# Side-chain changes in a minibinder against the endoribonuclease YoeB

The surface covered by this 65-residue minibinder lies in the N-terminal part of bacterial YoeB. It consists of an exposed strand edge and an adjoining helical face, where leucines and isoleucines sit among polar and charged residues. All structures and binding outcomes here were predicted by computation, and none came from an assay.

Target sequence: MLKLTWTENALKDLDWWQQNDIKMLKKIIQICLEICKNPTTGLGKPEPLKFELQGYWSRRINQEHRIIYAFDENQVTITQCRFHYHK

Starting binder sequence: MNEETVRKVEKAVKEGLTVKFFTPDGEEVELIVDKEKGTLTAIFEGIEMIFAAKNYKIFMYVFLN

Predicted starting complex, target first:
């Protein structure tokens, strides 16, 4: 069974979305479920990241915001779901 | 949001229980609360979503609305 986990920073981002744009929270969770089903293809223009973020992937939430994640055969870890990079 | 389901979830979080319920769309969700680890796990569509138990309101919004 695939696991979907969140770093503390990603949970802070989800909390911010809950307080400030709850519709976006639902969209973010839907994208995370899509990542679990298809980690490298699908919605949000999945893109592998380079250099200090090598091993991580990005999906687009909208023009301003991205979901940053890593995965293997057993799990997906969300590290960020606000802004373009870790703030 | 079904108020009885909300109470059931809140009790499970407080007491460290495992409960099953259905989303408004009719999909089954299993909620597993581990008070020792401080985690809340939602099993949905074959995916195990692991949250911190203190963040249970995110879970309720996502699955009960």

In the starting model, the binder's fourth strand paired with the target backbone at L2 and L4, while its second helix lay against the target's helical face.

## Step 1: M49I

The model predicted greatly improved binding for M49I. On the binder's fourth strand, both methionine and isoleucine rested against target L4 and L33, and binder V62 now also reached target L25. The stiffer, β-branched isoleucine probably suited the strand while filling the same hydrophobic site. The mutation was carried forward.

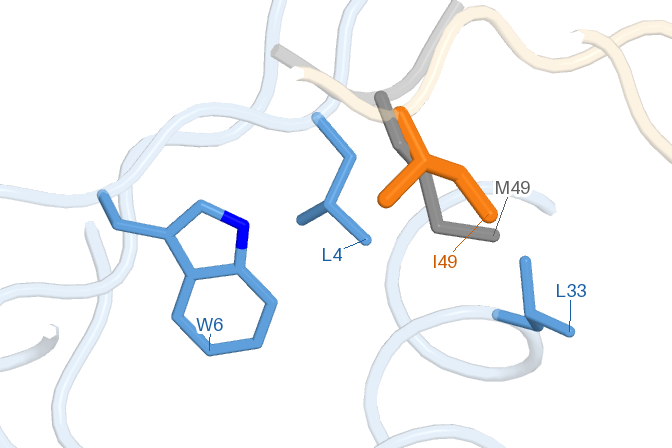
M49I beside target L4, W6 and L33, with the old side chain gray, the new one orange and target residues blue. In every panel, a dashed line is a polar contact in that particular model; a bond that most other predictions lack is treated as absent in the text.

## Step 2: I47L and E48I

Swapped into the best design so far, I47L and E48I severely impaired predicted binding and were dropped. Binder I47 had covered target L33 and C36, and its strand neighbor E48 had paired with target L2 and L4. The variant could not be placed reliably, so there were no new contacts to interpret.

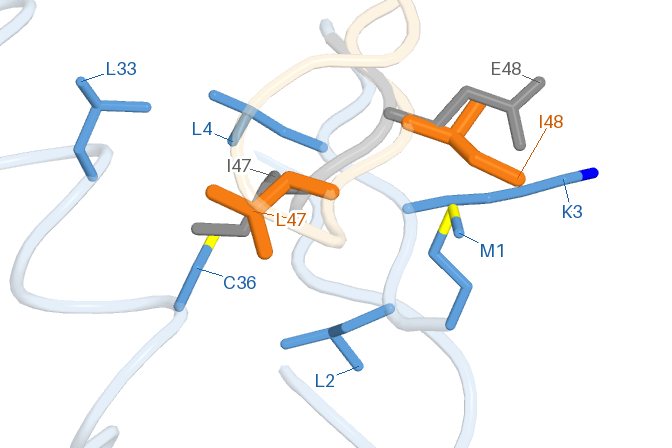
I47L and E48I with target M1, L2, K3, L4, L33 and C36.

## Step 3: I43Q and I47V

The computed effect of I43Q with I47V was strongly unfavorable, and neither was kept. Binder position 43, on the third strand, still touched target M1, and position 47 still met L33 and C36, but a hydrogen bond from binder N55 to target D15 disappeared. Both mutations reduced hydrophobic surface, so either could have loosened the fit.

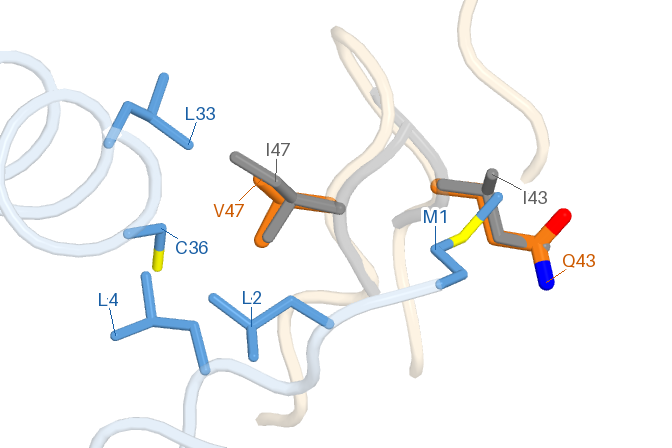
I43Q and I47V with target M1, L2, L4, L33 and C36.

## Step 4: E45L

In the E45L mutant, predicted binding was diminished. The binder's loop glutamate had formed a salt bridge with target K37, whereas leucine found no lasting partner. Elsewhere, binder K54 gained a salt bridge to target E8, and binder Y61 exchanged target K26 for Q18. Leaving a greasy side chain unburied may have been the cost, and E45 stayed.

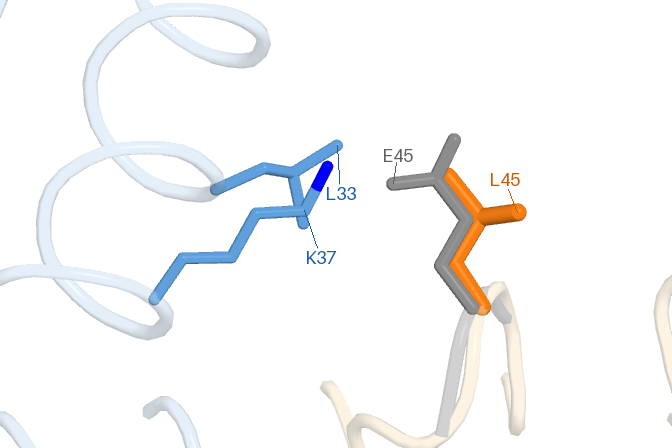
E45L near target L33 and K37.

## Step 5: I58V and Y61T

Once I58V and Y61T were introduced into the second helix, the modelled interaction strengthened. Valine kept the contacts with target L14, Q18 and L25. Threonine gave up the tyrosine's contacts with target K23 and K26, retained I22 and L25, and hydrogen-bonded to Q18.

Binder K54, N55 and K57 also picked up target E8, L11 and Q18, respectively. Smaller side chains may have let the helix settle better, though neither mutation could be credited alone. Both were carried forward.

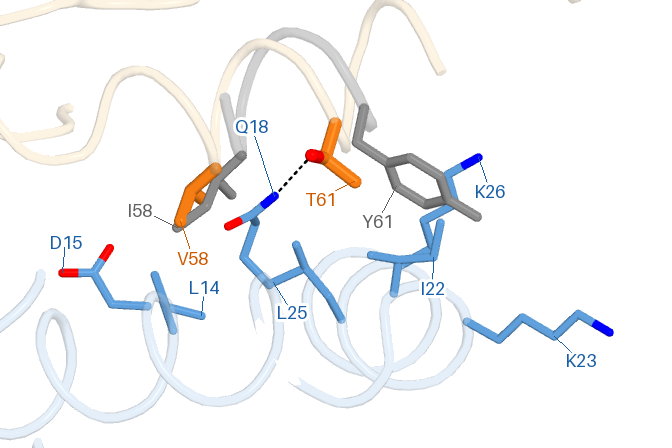
I58V and Y61T facing target L14, Q18, I22, K23, L25 and K26.

## Step 6: F51H

The predicted interaction suffered badly with F51H, which was discarded. Phenylalanine on the fourth strand had leaned on target W6. Histidine kept that contact, added a hydrogen bond to W6 and reached L11, but the contacts just gained by binder K54, N55 and K57 vanished. The site apparently preferred a nonpolar ring, perhaps because one hydrogen bond could not repay stripping water from histidine.

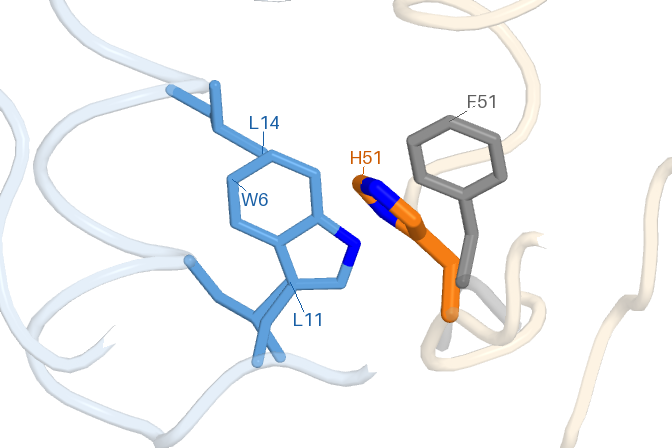
F51H beside target W6, L11 and L14.

## Step 7: I49H and V62M

For I49H with V62M, the model returned much poorer binding, and the pair was dropped. Binder I49 had sat against target L4 and L33, and V62 against L25 and I29. No dependable bound arrangement emerged. A polar ring between two leucines was a plausible cause, though the longer methionine may have contributed.

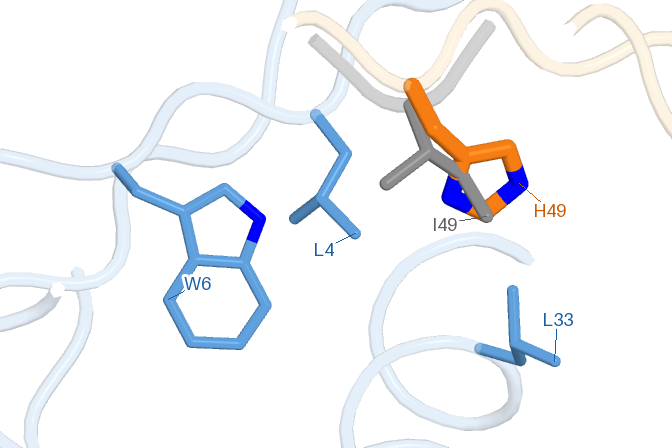
I49H with target L4, W6 and L33.

## Step 8: E48I

Placed alone in the best design so far, E48I left predicted binding about the same and was not adopted. Isoleucine preserved the contacts with target M1 and K3 and the backbone hydrogen bonds to L2 and L4, although binder I50 lost target K3. This tolerance pointed to I47L, alone or in combination, as the likelier problem in step 2.

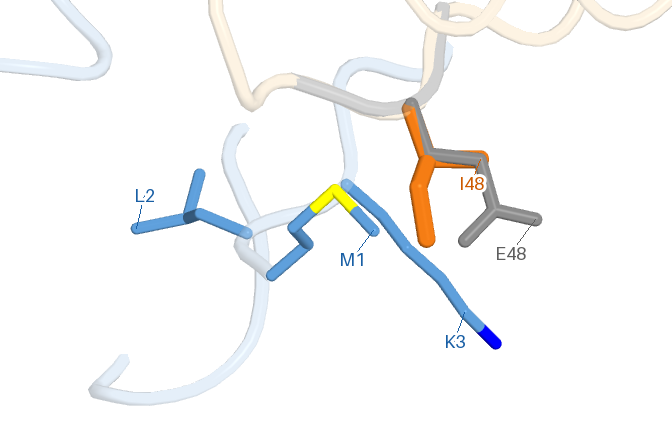
E48I alongside target M1, L2 and K3.

## Step 9: I47V and I49Y

Together, I47V and I49Y were highly unfavorable for computed binding and were rejected. Position 47 lost target C36, and position 49 lost L33. Binder F44 also left L33 and the E45 salt bridge broke, although F51 reached target L14. Tyrosine may have been too bulky, but I47V had appeared in another poor variant and could share the blame.

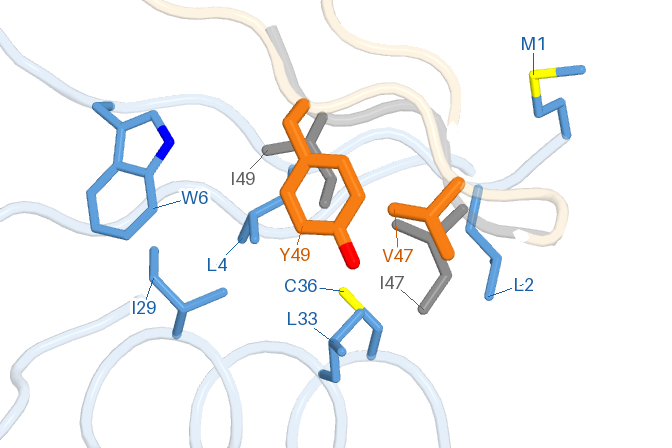
I47V and I49Y among target L4, W6, I29, L33 and C36.

## Step 10: G46F

The G46F mutant showed sharply diminished binding in the prediction, so glycine stayed. This binder loop residue had only grazed target M1 and L2, and with phenylalanine the binder's placement became uncertain. Glycine can adopt backbone angles that other residues resist, so the turn may have needed it, or simply lacked room for a ring.

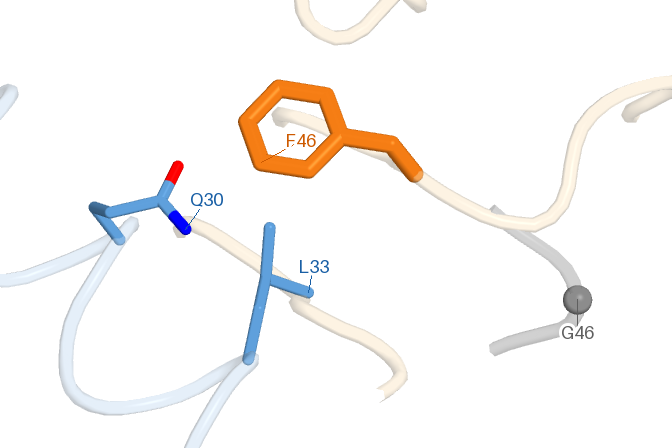
G46F, laid onto the earlier design's pose, near target Q30 and L33.

## Step 11: I50S and V62M

With I50S and V62M in place, the modelled interaction weakened greatly, and neither was retained. Serine kept the strand's backbone hydrogen bonds but lost the packing against target K3 and T5. Methionine held target I29 but lost L25. Binder F44, I47 and I49 all came away from target L33, suggesting a wider loosening that could not be assigned to one mutation.

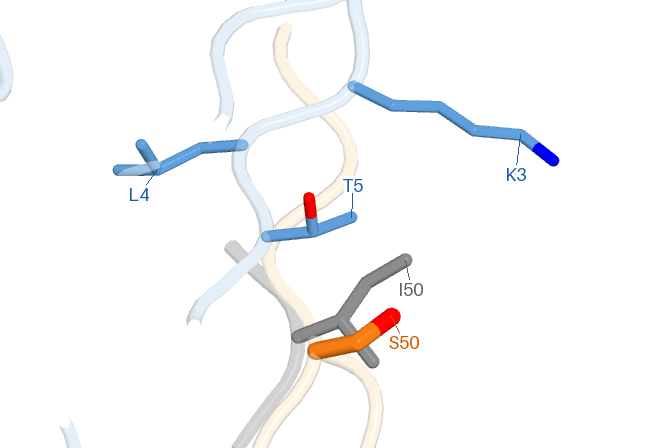
I50S across from target K3, L4 and T5.

## Step 12: E48Q

The predicted interaction was essentially unaffected by E48Q, and E48 remained. Glutamine made the same contacts with target M1 and K3 and the same backbone pairing. As with isoleucine, the negative charge seemed dispensable, which made sense for a residue bonding through its main chain.

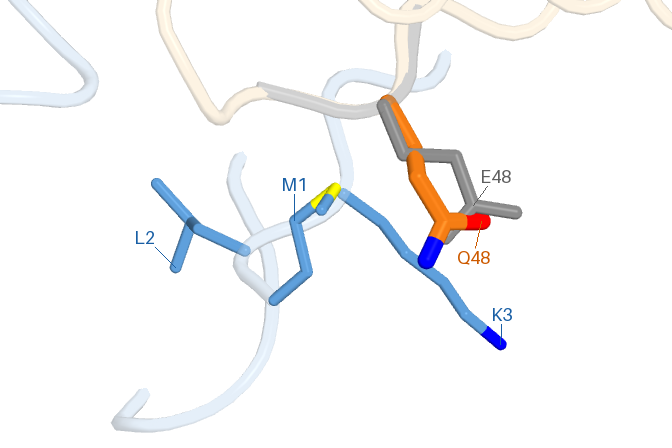
E48Q alongside target M1, L2 and K3.

## Step 13: N55Q and T61Y

The model gave roughly unaltered binding for N55Q with T61Y, and the pair was not taken up. In the binder loop, glutamine kept the contact with target L11 and the hydrogen bond to D15. Tyrosine traded the hydrogen bond to target Q18 for contacts with K23 and K26. Position 61 may have accepted either solution, unless the two mutations offset each other.

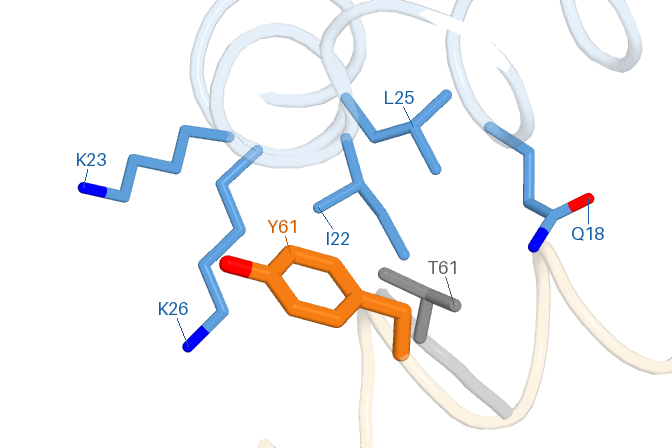
T61Y facing target Q18, I22, K23, L25 and K26.

## Step 14: I50V

Substituted into the best design so far, I50V made no clear difference to expected binding, so I50 stayed. Valine lost target K3 but kept T5 and the backbone hydrogen bonds to L4 and W6. A smaller β-branched hydrophobe seemed sufficient at this strand position.

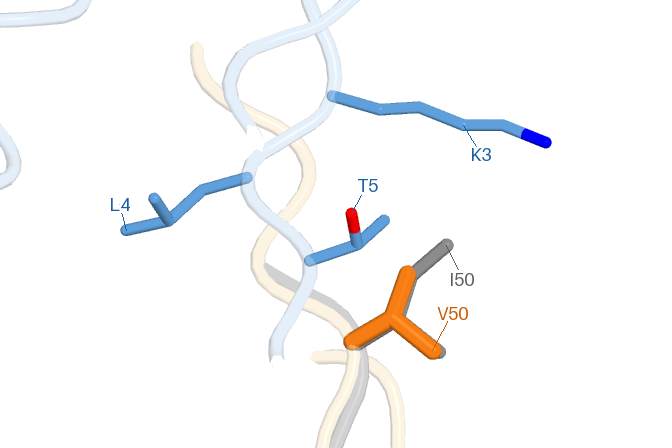
I50V across from target K3, L4 and T5.

## Step 15: T5D

The effect of binder T5D was favorable for predicted binding, and it was carried forward. Neither residue at this first-helix position made a persistent target contact. Binder F51 gained target L14, while the hydrogen bond from binder I50 to target W6 and the K54 salt bridge were lost. These contacts did not explain the improvement.

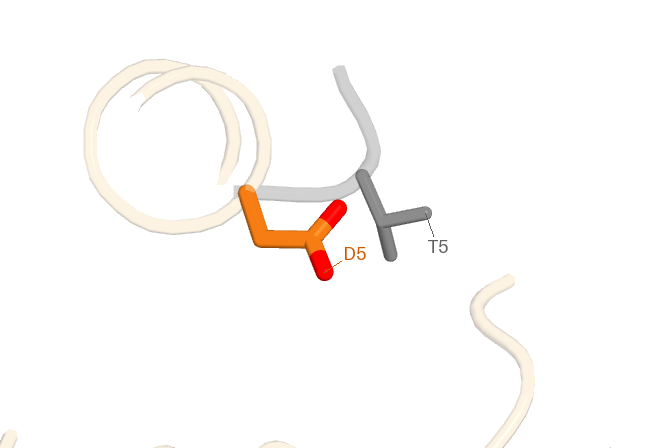
T5D on the binder, with no target residue close enough to draw.

## Step 16: E45D and K57Q

In the mutant carrying E45D and K57Q, computed binding was reduced, and both were dropped. Aspartate still formed the salt bridge with target K37, and glutamine on the second helix still touched target Q18. The contacts offered no clear cause, though shorter reach at 45 or lost charge at 57 could have mattered.

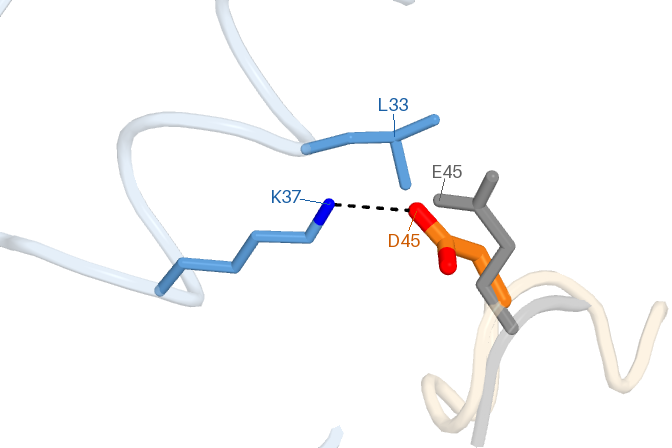
E45D near target L33 and K37.

## Step 17: E48K and N55K

After E48K and N55K went in, the predicted interaction became far weaker, and the pair was rejected. The binder shifted on the target, position 48 lost its strand pairing, and position 55 lost its hydrogen bond to target D15. Repulsion between binder K48 and target K3 would fit the tolerance of uncharged residues at 48, but N55K could also have been responsible.

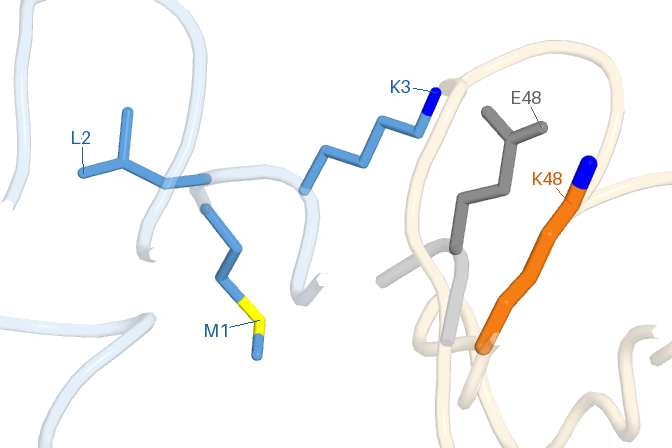
E48K with target M1, L2 and K3.

## Step 18: E28P

The modelled interaction with the E28P variant was about unchanged, and the mutation was not kept. Neither glutamate nor proline at this site on the binder's second strand engaged the target steadily, which probably accounted for the indifference.

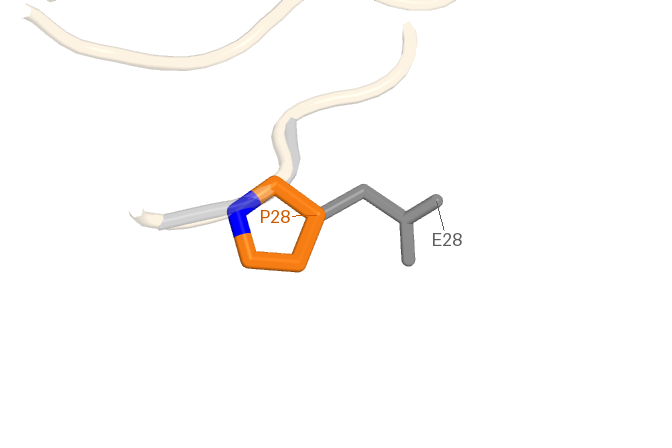
E28P on the binder, with no target residue near enough to show.

## Step 19: E45Q

The model predicted much the same binding for E45Q, so E45 was left in place. The salt bridge disappeared, and glutamine only brushed target L33 and K37. Given the decline with leucine, a long polar side chain seemed to matter more here than the charge pair itself.

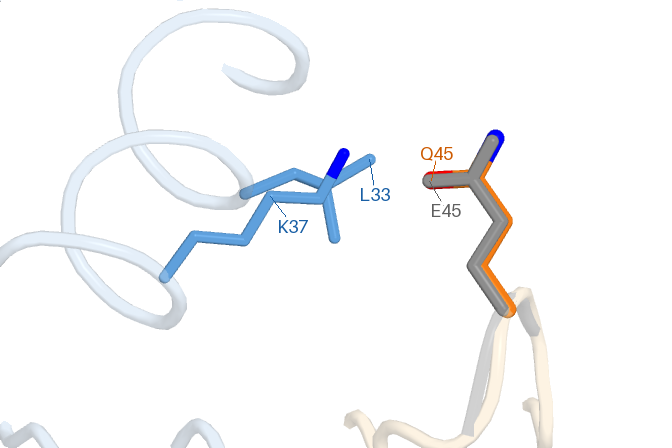
E45Q near target L33 and K37.

## The best design: T5D, M49I, I58V and Y61T

The best design overall came from step 15. It was predicted to bind far better than the start, and its interface was modelled with confidence.

Final binder sequence: MNEEDVRKVEKAVKEGLTVKFFTPDGEEVELIVDKEKGTLTAIFEGIEIIFAAKNYKVFMTVFLN

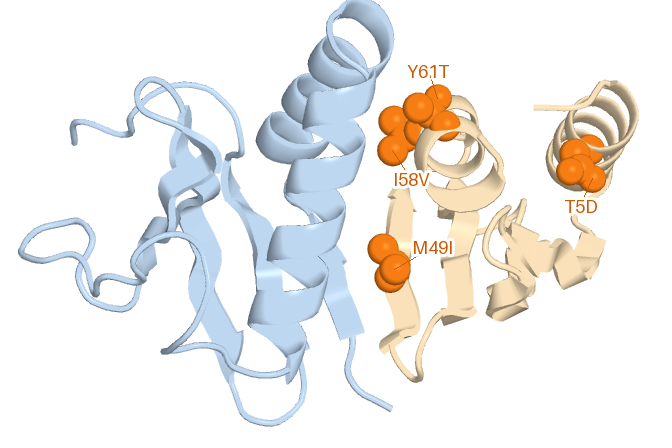
The whole final complex, with the target pale blue, the binder pale orange and the side chains that differ from the start as orange spheres.

## What this target wants from a binder

The predictions favored a binder strand paired with target L2 and L4, backed by closely fitting hydrophobic side chains. Binder F44, I47 and I49 gathered around target L33, and F51 covered W6 and L14. The clearest single-mutation evidence supported isoleucine at 49, phenylalanine at 51 and glycine in the turn at 46. Position 50 accepted isoleucine or valine, position 48 accepted glutamate, glutamine or isoleucine, and position 45 did best with glutamate or glutamine.

Against the helical face, the favored design placed compact binder residues V58, T61 and V62 around target L25, with hydrogen bonds from N55 to target D15 and from T61 to target Q18. Aspartate at binder position 5 also helped, for unclear reasons.

The predictions argued against histidine at binder position 51, a large ring at 46 and leucine at 45. With less certainty, because these came in pairs, they also disfavored replacing I47, putting histidine or tyrosine at 49, and using serine at 50, methionine at 62 or lysine at 48 and 55.